Tuning a nanobody against a bacterial MoaD/ThiS family protein

The starting design is a 124-residue nanobody that sets all three CDRs against a mostly looped patch of its target, a bacterial MoaD/ThiS family protein. No measurements enter this account; every structure and outcome is a prediction.

Target: MGQGVRITVRARIVGHIDGRSVHASGEVELKAGITIREFFKRADASMGLKKEKPFKRAFKQGVRPMVLLNGDRIELPEEGTHALTDGDEVTVILALVGG

Starting nanobody: QVQLVESGGGLVQPGGSLRLSCAASGFTFSFYSMGWFRQDPGKEREFVAALIAIRGKTAYADSVKGRFTISRDNAKNTLYLQMNNPKPEDTAVYYCARVRRRGGSSVNVQPDYWGQGTQVTVSS

In silico complex, binder last:
């Protein structure tokens, strides 16, 4: 009988914040219809990263994340209301500020 | 084994219409942005239209705006180009492409896979 209300999103974050390497990947289970913005609120907890919180820290002042959805660069906050679908891949790439 | 196969090309009269199709396989079609390009012999391929996976945003070359429409049917894994009011200068080989969105202030796309092309000829 039809699909359930849950989706699985593959998540990855790589790069540096405050001079420290950030490398995490995993699957995030979410309710169907969840947006990219809500994904970023839930990813750390869902991936067991509540101590480090790399997905939350990616958006703190001074960090300039590049966010890809299935390889396409997306623009935030403008595209943050886009609903994710089962099997989507979200990649966050972090770079050092000032090089 | 990404495959893109165009069809629907042929001869069309100015002011008529023609619809091109591109059958896609080897990847999850709905996840990817797609585009149409065209080329005359001996010249570089030129952008015609793009359809971005997120939000279904479209972009068109100025020369075809208001005349051509890009669309997709994700259930059929098929991309379309509806060519209305074609002109002789629209004569070219038309290529379907899978593209990546580069971002920026305008839609920038870079092809990573190409189809084999389908000839469109607009007679005068």
């Amino acid at each position: 009988m039809g699909q359930g209300v849950r989706i699985t999103v593959r998540a990855r974050i790589v790069g540096h914040i405050d001079g420290r390497s950030v490398h995490a990947s995993g699957e995030v289970e979410l309710k169907a219809g969840i947006t990219i913005r809500e994904f970023f609120k839930r990813a750390d907890a869902s991936m067991g990263l509540k101590k480090e919180k790399p997905f939350k820290r990616a958006f703190k002042q001074g960090v300039r994340p590049m966010v890809l959805l299935n390889g396409d660069r997306i623009e935030l906050p403008e595209e943050g209301t886009h609903a994710l679908t089962d099997g989507d891949e979200v990649t966050v790439i972090l770079a050092l500020v000032g090089g | 084994q990404v495959q893109l196969v165009e069809s629907g090309g042929g001869l069309v009269q100015p002011g008529g219409s023609l619809r091109l199709s591109c059958a896609a396989s080897g990847f999850t079609f709905s996840f990817y942005s797609m585009g149409w390009f065209r080329q005359d012999p001996g010249k570089e391929r030129e952008f015609v239209a793009a359809l971005i996976a997120i939000r279904g945003k479209t972009a068109y070359a100025d020369s075809v705006k208001g005349r051509f429409t890009i669309s997709r049917d994700n259930a059929k894994n098929t991309l379309y180009l509806q060519m209305n009011n074609p002109k002789p200068e629209d004569t070219a080989v038309y290529y379907c492409a899978r593209v990546r969105r580069r971002g920026g202030s305008s839609v920038n796309v870079q092809p990573d896979y190409w189809g084999q092309g389908t000839q469109v000829t607009v007679s005068s």

Numbering is sequential along each chain, with no antibody scheme. In CDR1, Phe31 rests on the target's Asn70 and Gly87, and Ser33 hydrogen-bonds to its Asp72. In CDR2, Ile54 lies against target Ile74, Glu79 and His82, while Arg55 reaches Glu78 and Glu79. In CDR3, Arg101 makes backbone hydrogen bonds with target Asp72 and Arg73 and a salt bridge with Glu79. Each candidate is made from, and compared with, the best design so far, called the incumbent. All substitutions are in the nanobody.

1. The candidate has arginine in place of Phe31, which touches target Asn70 and Gly87, and leucine in place of Ile54, which touches Ile74, Glu79 and His82. The calculation favors it, and it becomes the incumbent. Arg31 forms a salt bridge with Asp88 and hydrogen-bonds to Thr85 and, through its backbone, Asn70. Leu54 keeps Glu79 and His82, while nanobody Tyr32 and Arg100 settle onto Asn70 and Gly71. Arginine plausibly suits this polar, acidic patch, though neither substitution is isolated.

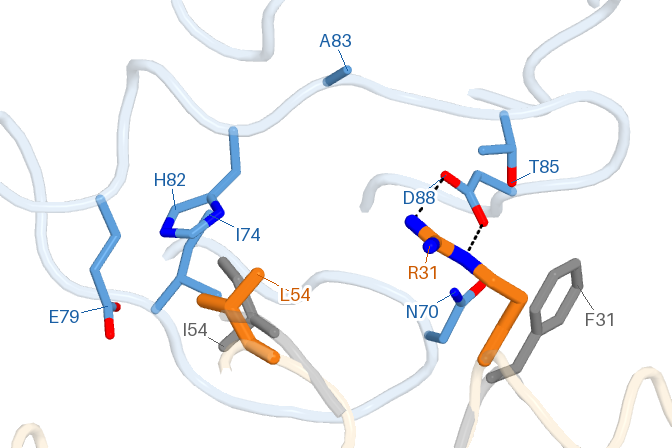
Arginine in place of Phe31 and leucine in place of Ile54 near Asn70, His82 and Asp88, with old side chains gray, new ones orange and target residues blue. Dashes in these pictures mark polar contacts in a single prediction; only those that persist from model to model count as bonds in the text.

2. Arginine goes in place of Ser33, a hydrogen-bond partner of target Asp72, and glutamine in place of Arg102, which grazes Arg73. The pair is predicted to be severely damaging, and no reliable pose emerges. Despite its complementary charge, arginine may be too long for the serine's spot, but the glutamine could contribute.

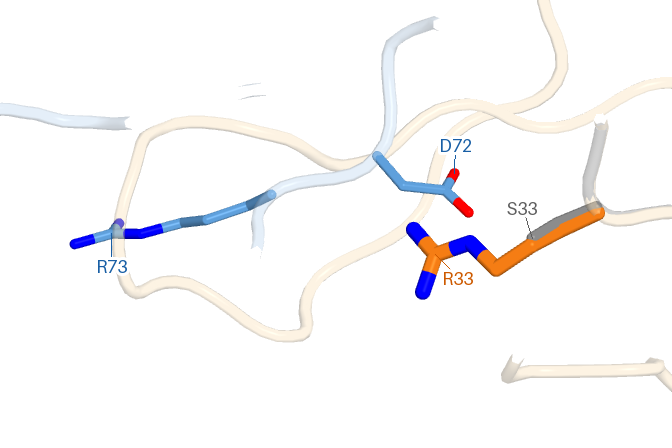
Arginine in place of Ser33, overlaid on the earlier pose, with target Asp72 and Arg73.

3. Aspartate is tried in place of Tyr32, which leans on target Asn70. This scores far below the incumbent, and the model cannot place the nanobody with confidence. The likely cost is trading a broad ring for a short, negative side chain facing an already acidic surface.

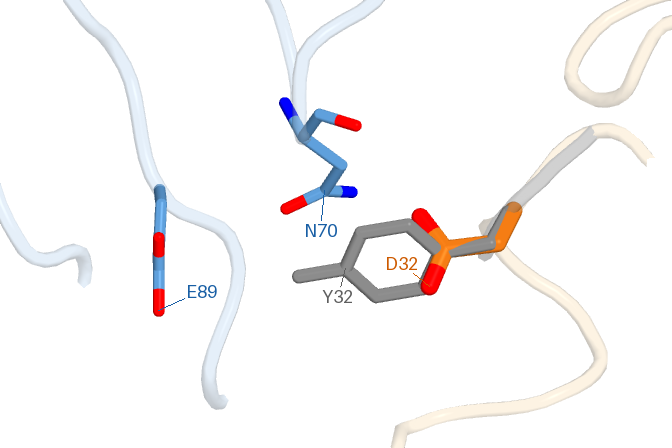
Aspartate in place of Tyr32, overlaid on the earlier pose, with target Asn70 and Glu89.

4. This candidate carries aspartate in place of Arg31, which engages target Asn70, Thr85 and Asp88. It is expected to be a much weaker binder, with no dependable pose. Reversing the charge presumably turns the attraction to Asp88 into repulsion.

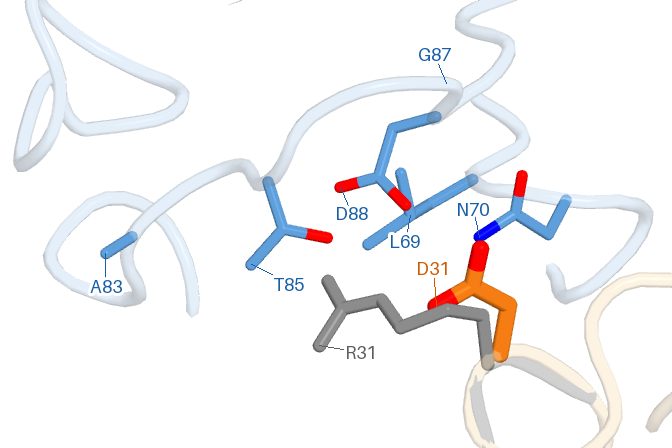
Aspartate in place of Arg31, overlaid on the earlier pose, with target Asn70, Thr85 and Asp88.

5. Threonine in place of Tyr32 comes with histidine in place of Ser33, changing the residues that meet target Asn70 and Asp72. The calculation strongly disfavors the pair and leaves the binding mode uncertain. Losing the ring at 32, crowding position 33, or both could be responsible.

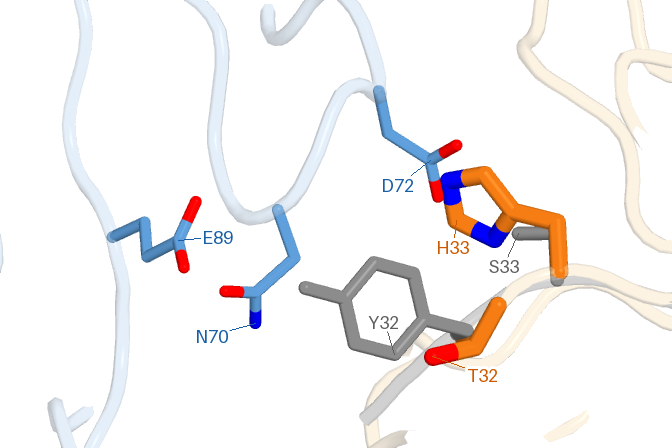
Threonine in place of Tyr32 and histidine in place of Ser33, overlaid on the earlier pose, with target Asn70, Asp72 and Glu89.

6. Isoleucine returns in place of Leu54, which contacts target Glu79 and His82, alongside proline in place of Arg102, which skims Arg73. The pair is predicted to be tolerated, scoring about level, so the incumbent stays. Ile54 packs against Ile74 and His82, and Pro102 brushes the surface around Leu68. Nanobody Arg101 gains a backbone bond to Gly71 but loses one bond to Arg73 and its Glu79 salt bridge, hinting that the bridge is dispensable.

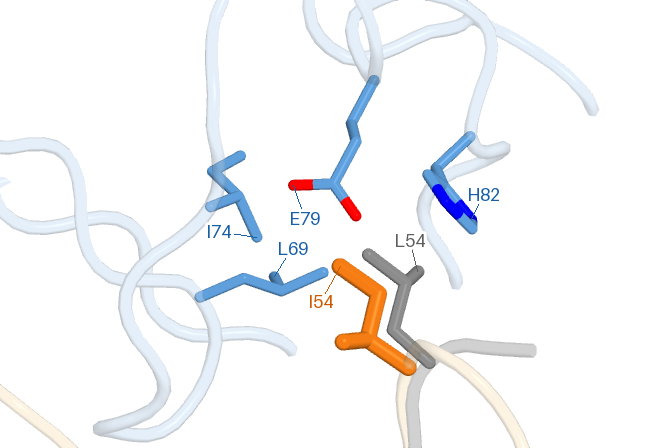
Isoleucine in place of Leu54, with target Ile74, Glu79 and His82.

7. Asparagine stands in place of Arg100, which rests on target Gly71, and leucine in place of Arg101, which bonds to Asp72, Arg73 and Glu79. The candidate is superior by the score and takes over as incumbent. Asn100 still covers Gly71, and Leu101 retains the backbone bonds to Asp72 and Arg73 without the salt bridge. Nanobody Tyr32 gains a hydrogen bond to Asn70, Arg55 gains one to the Arg73 backbone, and Leu54 shifts from Glu79 to Ile74. Shedding positive charge near the target's Arg73 may help, although the credit cannot be divided.

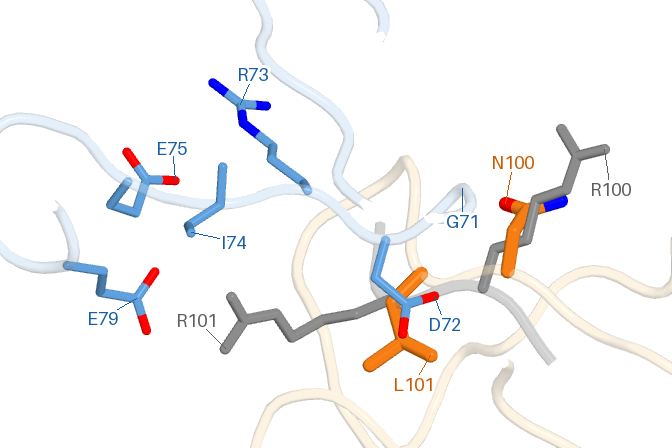
Asparagine in place of Arg100 and leucine in place of Arg101, with target Gly71, Asp72, Arg73 and Glu79.

8. Serine appears in place of both Arg102, now lying on target Met66, and Gly104, which only glances off Arg73. The result is expected to be a weaker binder. Ser102 just reaches Arg73, and Ser104 makes no lasting contact. Lost packing on Met66 or a less flexible loop might account for it.

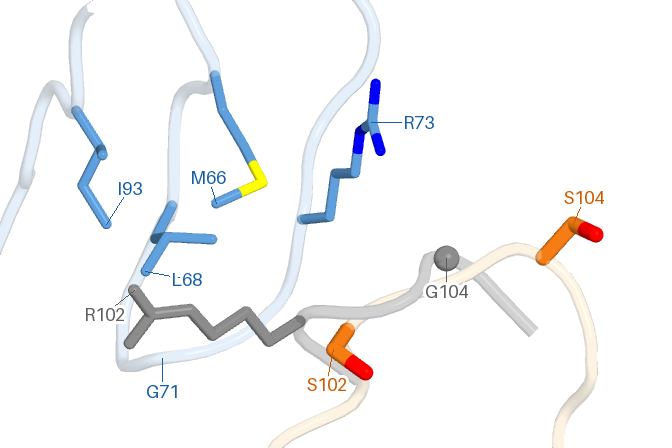
Serine in place of Arg102 and of Gly104, with target Met66, Leu68 and Arg73.

9. The substitutions are proline in place of Tyr32, now hydrogen-bonded to target Asn70 and Glu89, and lysine in place of Asn100, which sits on Gly71. Together they are predicted to be very damaging, yielding no trustworthy pose. Proline cannot supply the tyrosine's bonds and may distort CDR1; the lysine's share is unknown.

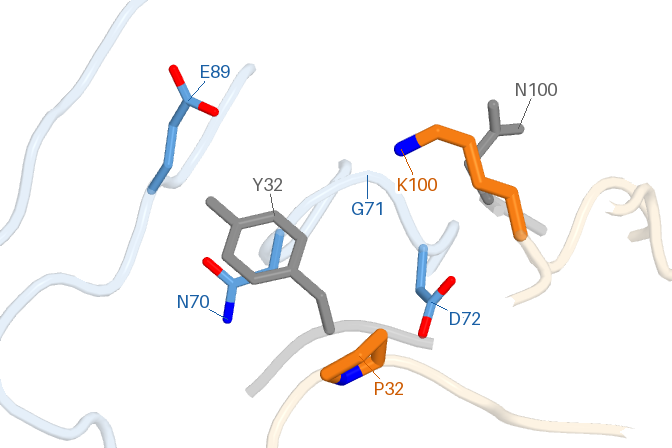
Proline in place of Tyr32 and lysine in place of Asn100, with target Asn70, Gly71 and Glu89.

10. Here threonine is in place of Asn100, over target Gly71, and tyrosine in place of Leu101, which holds Asp72 and Arg73. The candidate scores far below the incumbent. Both new residues keep the old contacts, yet nanobody Arg31 and Tyr32 lose their hydrogen bonds to Asn70, and Arg31 reaches toward Asp86 and Gly87. The CDR3 changes may therefore nudge CDR1 out of position.

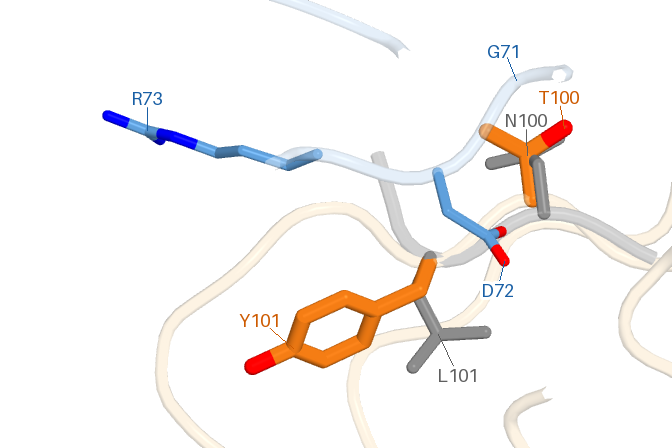
Threonine in place of Asn100 and tyrosine in place of Leu101, with target Gly71, Asp72 and Arg73.

11. Leucine in place of Tyr32, the partner of target Asn70 and Glu89, is paired with phenylalanine in place of Leu54, which packs against Ile74 and His82. By the score this is greatly inferior. Leu32 touches Asn70 but makes neither hydrogen bond, and nanobody Arg31 loses its backbone bond to Asn70. Phe54 spreads onto Leu69 and Glu79 as well, but that wider contact apparently cannot offset the CDR1 losses, and its bulk may add to them.

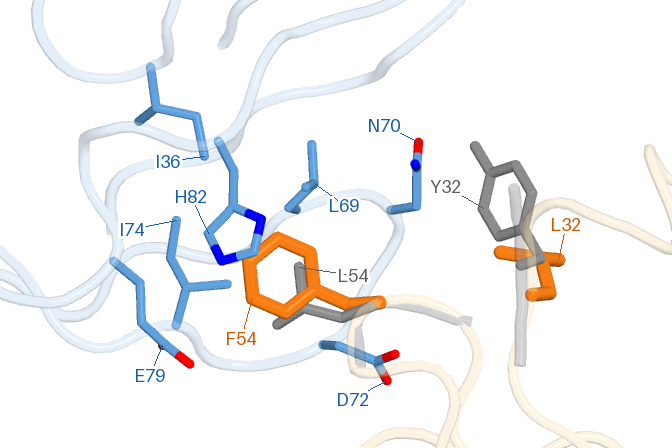
Leucine in place of Tyr32 and phenylalanine in place of Leu54, with target Leu69, Asn70, Ile74 and His82.

12. Lysine goes in place of Asn100 and asparagine in place of Arg102, residues that cover target Gly71 and Met66 respectively. The calculation disfavors this heavily. Lys100 stays on Gly71, but Asn102 leaves Met66 and scarcely meets Arg73, and nanobody Tyr32 loses its hydrogen bond to Asn70. Either loss could matter.

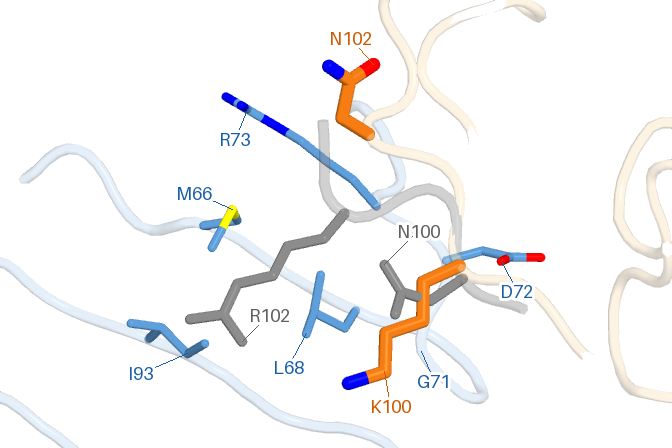
Lysine in place of Asn100 and asparagine in place of Arg102, with target Met66, Gly71 and Arg73.

13. This candidate has glutamine in place of Thr28, which has no stable target contact, and valine in place of Leu54, which meets target Ile74 and His82. It scores about even with the incumbent, which is retained. Gln28 bonds to the Asp86 backbone and touches Gly87. Val54 keeps both neighbors, adding contact with Asp72 and a backbone bond to His82. The extra contacts bring no net predicted gain, but position 54 seems to accept various branched aliphatic residues.

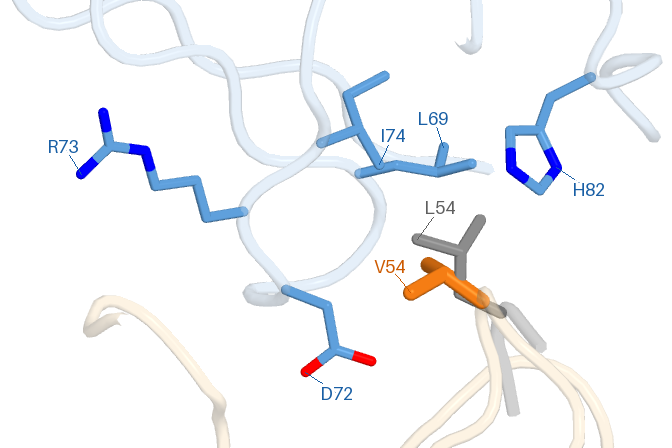
Valine in place of Leu54, with target Asp72, Ile74 and His82.

14. Alanine is put in place of Tyr32, which bonds to target Asn70 and Glu89, and proline in place of Ser33, which bonds to Asp72. A far weaker binder is expected, and no convincing pose is found. Both hydroxyl groups disappear, which probably strips CDR1 of much of its hold.

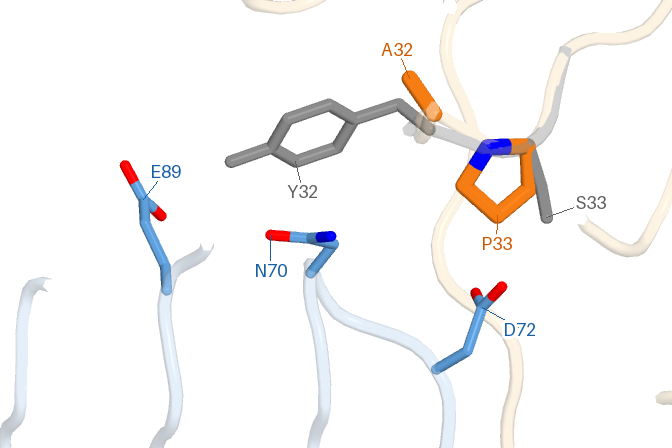
Alanine in place of Tyr32 and proline in place of Ser33, overlaid on the earlier pose, with target Asn70, Asp72 and Glu89.

15. The only substitution is serine in place of Gly103, which has no steady contact with the target. It is predicted to be advantageous and is carried forward. Ser103 also stays clear of the target, but nanobody Arg102 gains a hydrogen bond to the Gly71 backbone, while Leu101 stops packing on Asp72. The benefit looks indirect, perhaps from restricting the shape of CDR3.

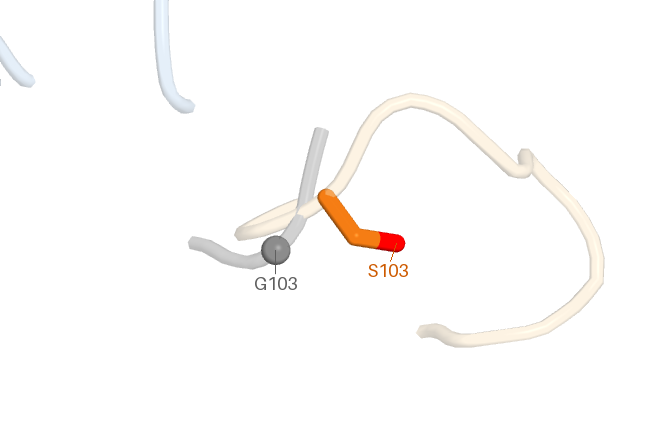
Serine in place of Gly103, with no target residue near enough to draw.

16. Arginine returns in place of Asn100, on target Gly71, with tryptophan in place of Arg102, which now packs on Leu68 and bonds to the Gly71 backbone. The candidate scores below the incumbent. Arg100 keeps Gly71, but Trp102 lies on Met66 without the arginine's hydrogen bond. Nanobody Leu101 regains its packing on Asp72, while Arg31 loses a bond to the Ala83 backbone. The missing hydrogen bonds may explain the drop.

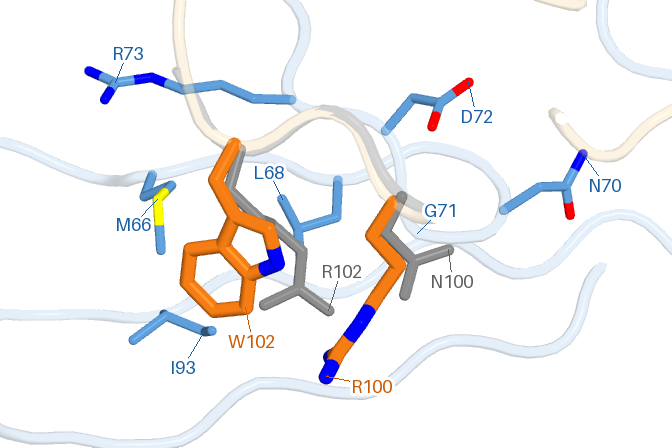
Arginine in place of Asn100 and tryptophan in place of Arg102, with target Met66, Leu68 and Gly71.

The best design is candidate 15, which carries Arg31, Leu54, Asn100, Leu101 and Ser103. It scores far above the starting nanobody, and its interface is predicted with confidence.

Final nanobody: QVQLVESGGGLVQPGGSLRLSCAASGFTFSRYSMGWFRQDPGKEREFVAALIALRGKTAYADSVKGRFTISRDNAKNTLYLQMNNPKPEDTAVYYCARVNLRSGSSVNVQPDYWGQGTQVTVSS

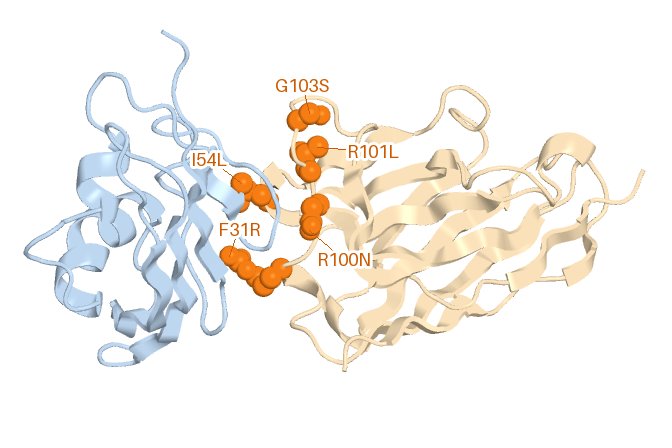
The whole final complex, target pale blue and nanobody pale orange, with side chains that differ from the start as orange spheres.

The predictions favor a binder that grips the target's Asn70 to Ile74 loop and the nearby acidic residues. In CDR1 they favor arginine at 31 for target Thr85 and Asp88, tyrosine at 32 against Asn70, and a small serine at 33 for Asp72. In CDR2 they accept leucine, isoleucine or valine at 54 against target Ile74 and His82, with Arg55 reaching Arg73's backbone and Glu79. In CDR3 they favor asparagine at 100 over target Gly71, leucine at 101 with its backbone bonded to Asp72 and Arg73, arginine at 102 for Leu68 and Gly71, and serine at 103.

They argue most directly against aspartate at 31 or 32. Every candidate replacing Tyr32 or Ser33 scores far lower, as do those with lysine at 100 or tyrosine at 101, though most of that evidence comes from paired substitutions. Keeping the hold around the target's Asn70 and Asp72 appears to matter more than adding contacts at the rim.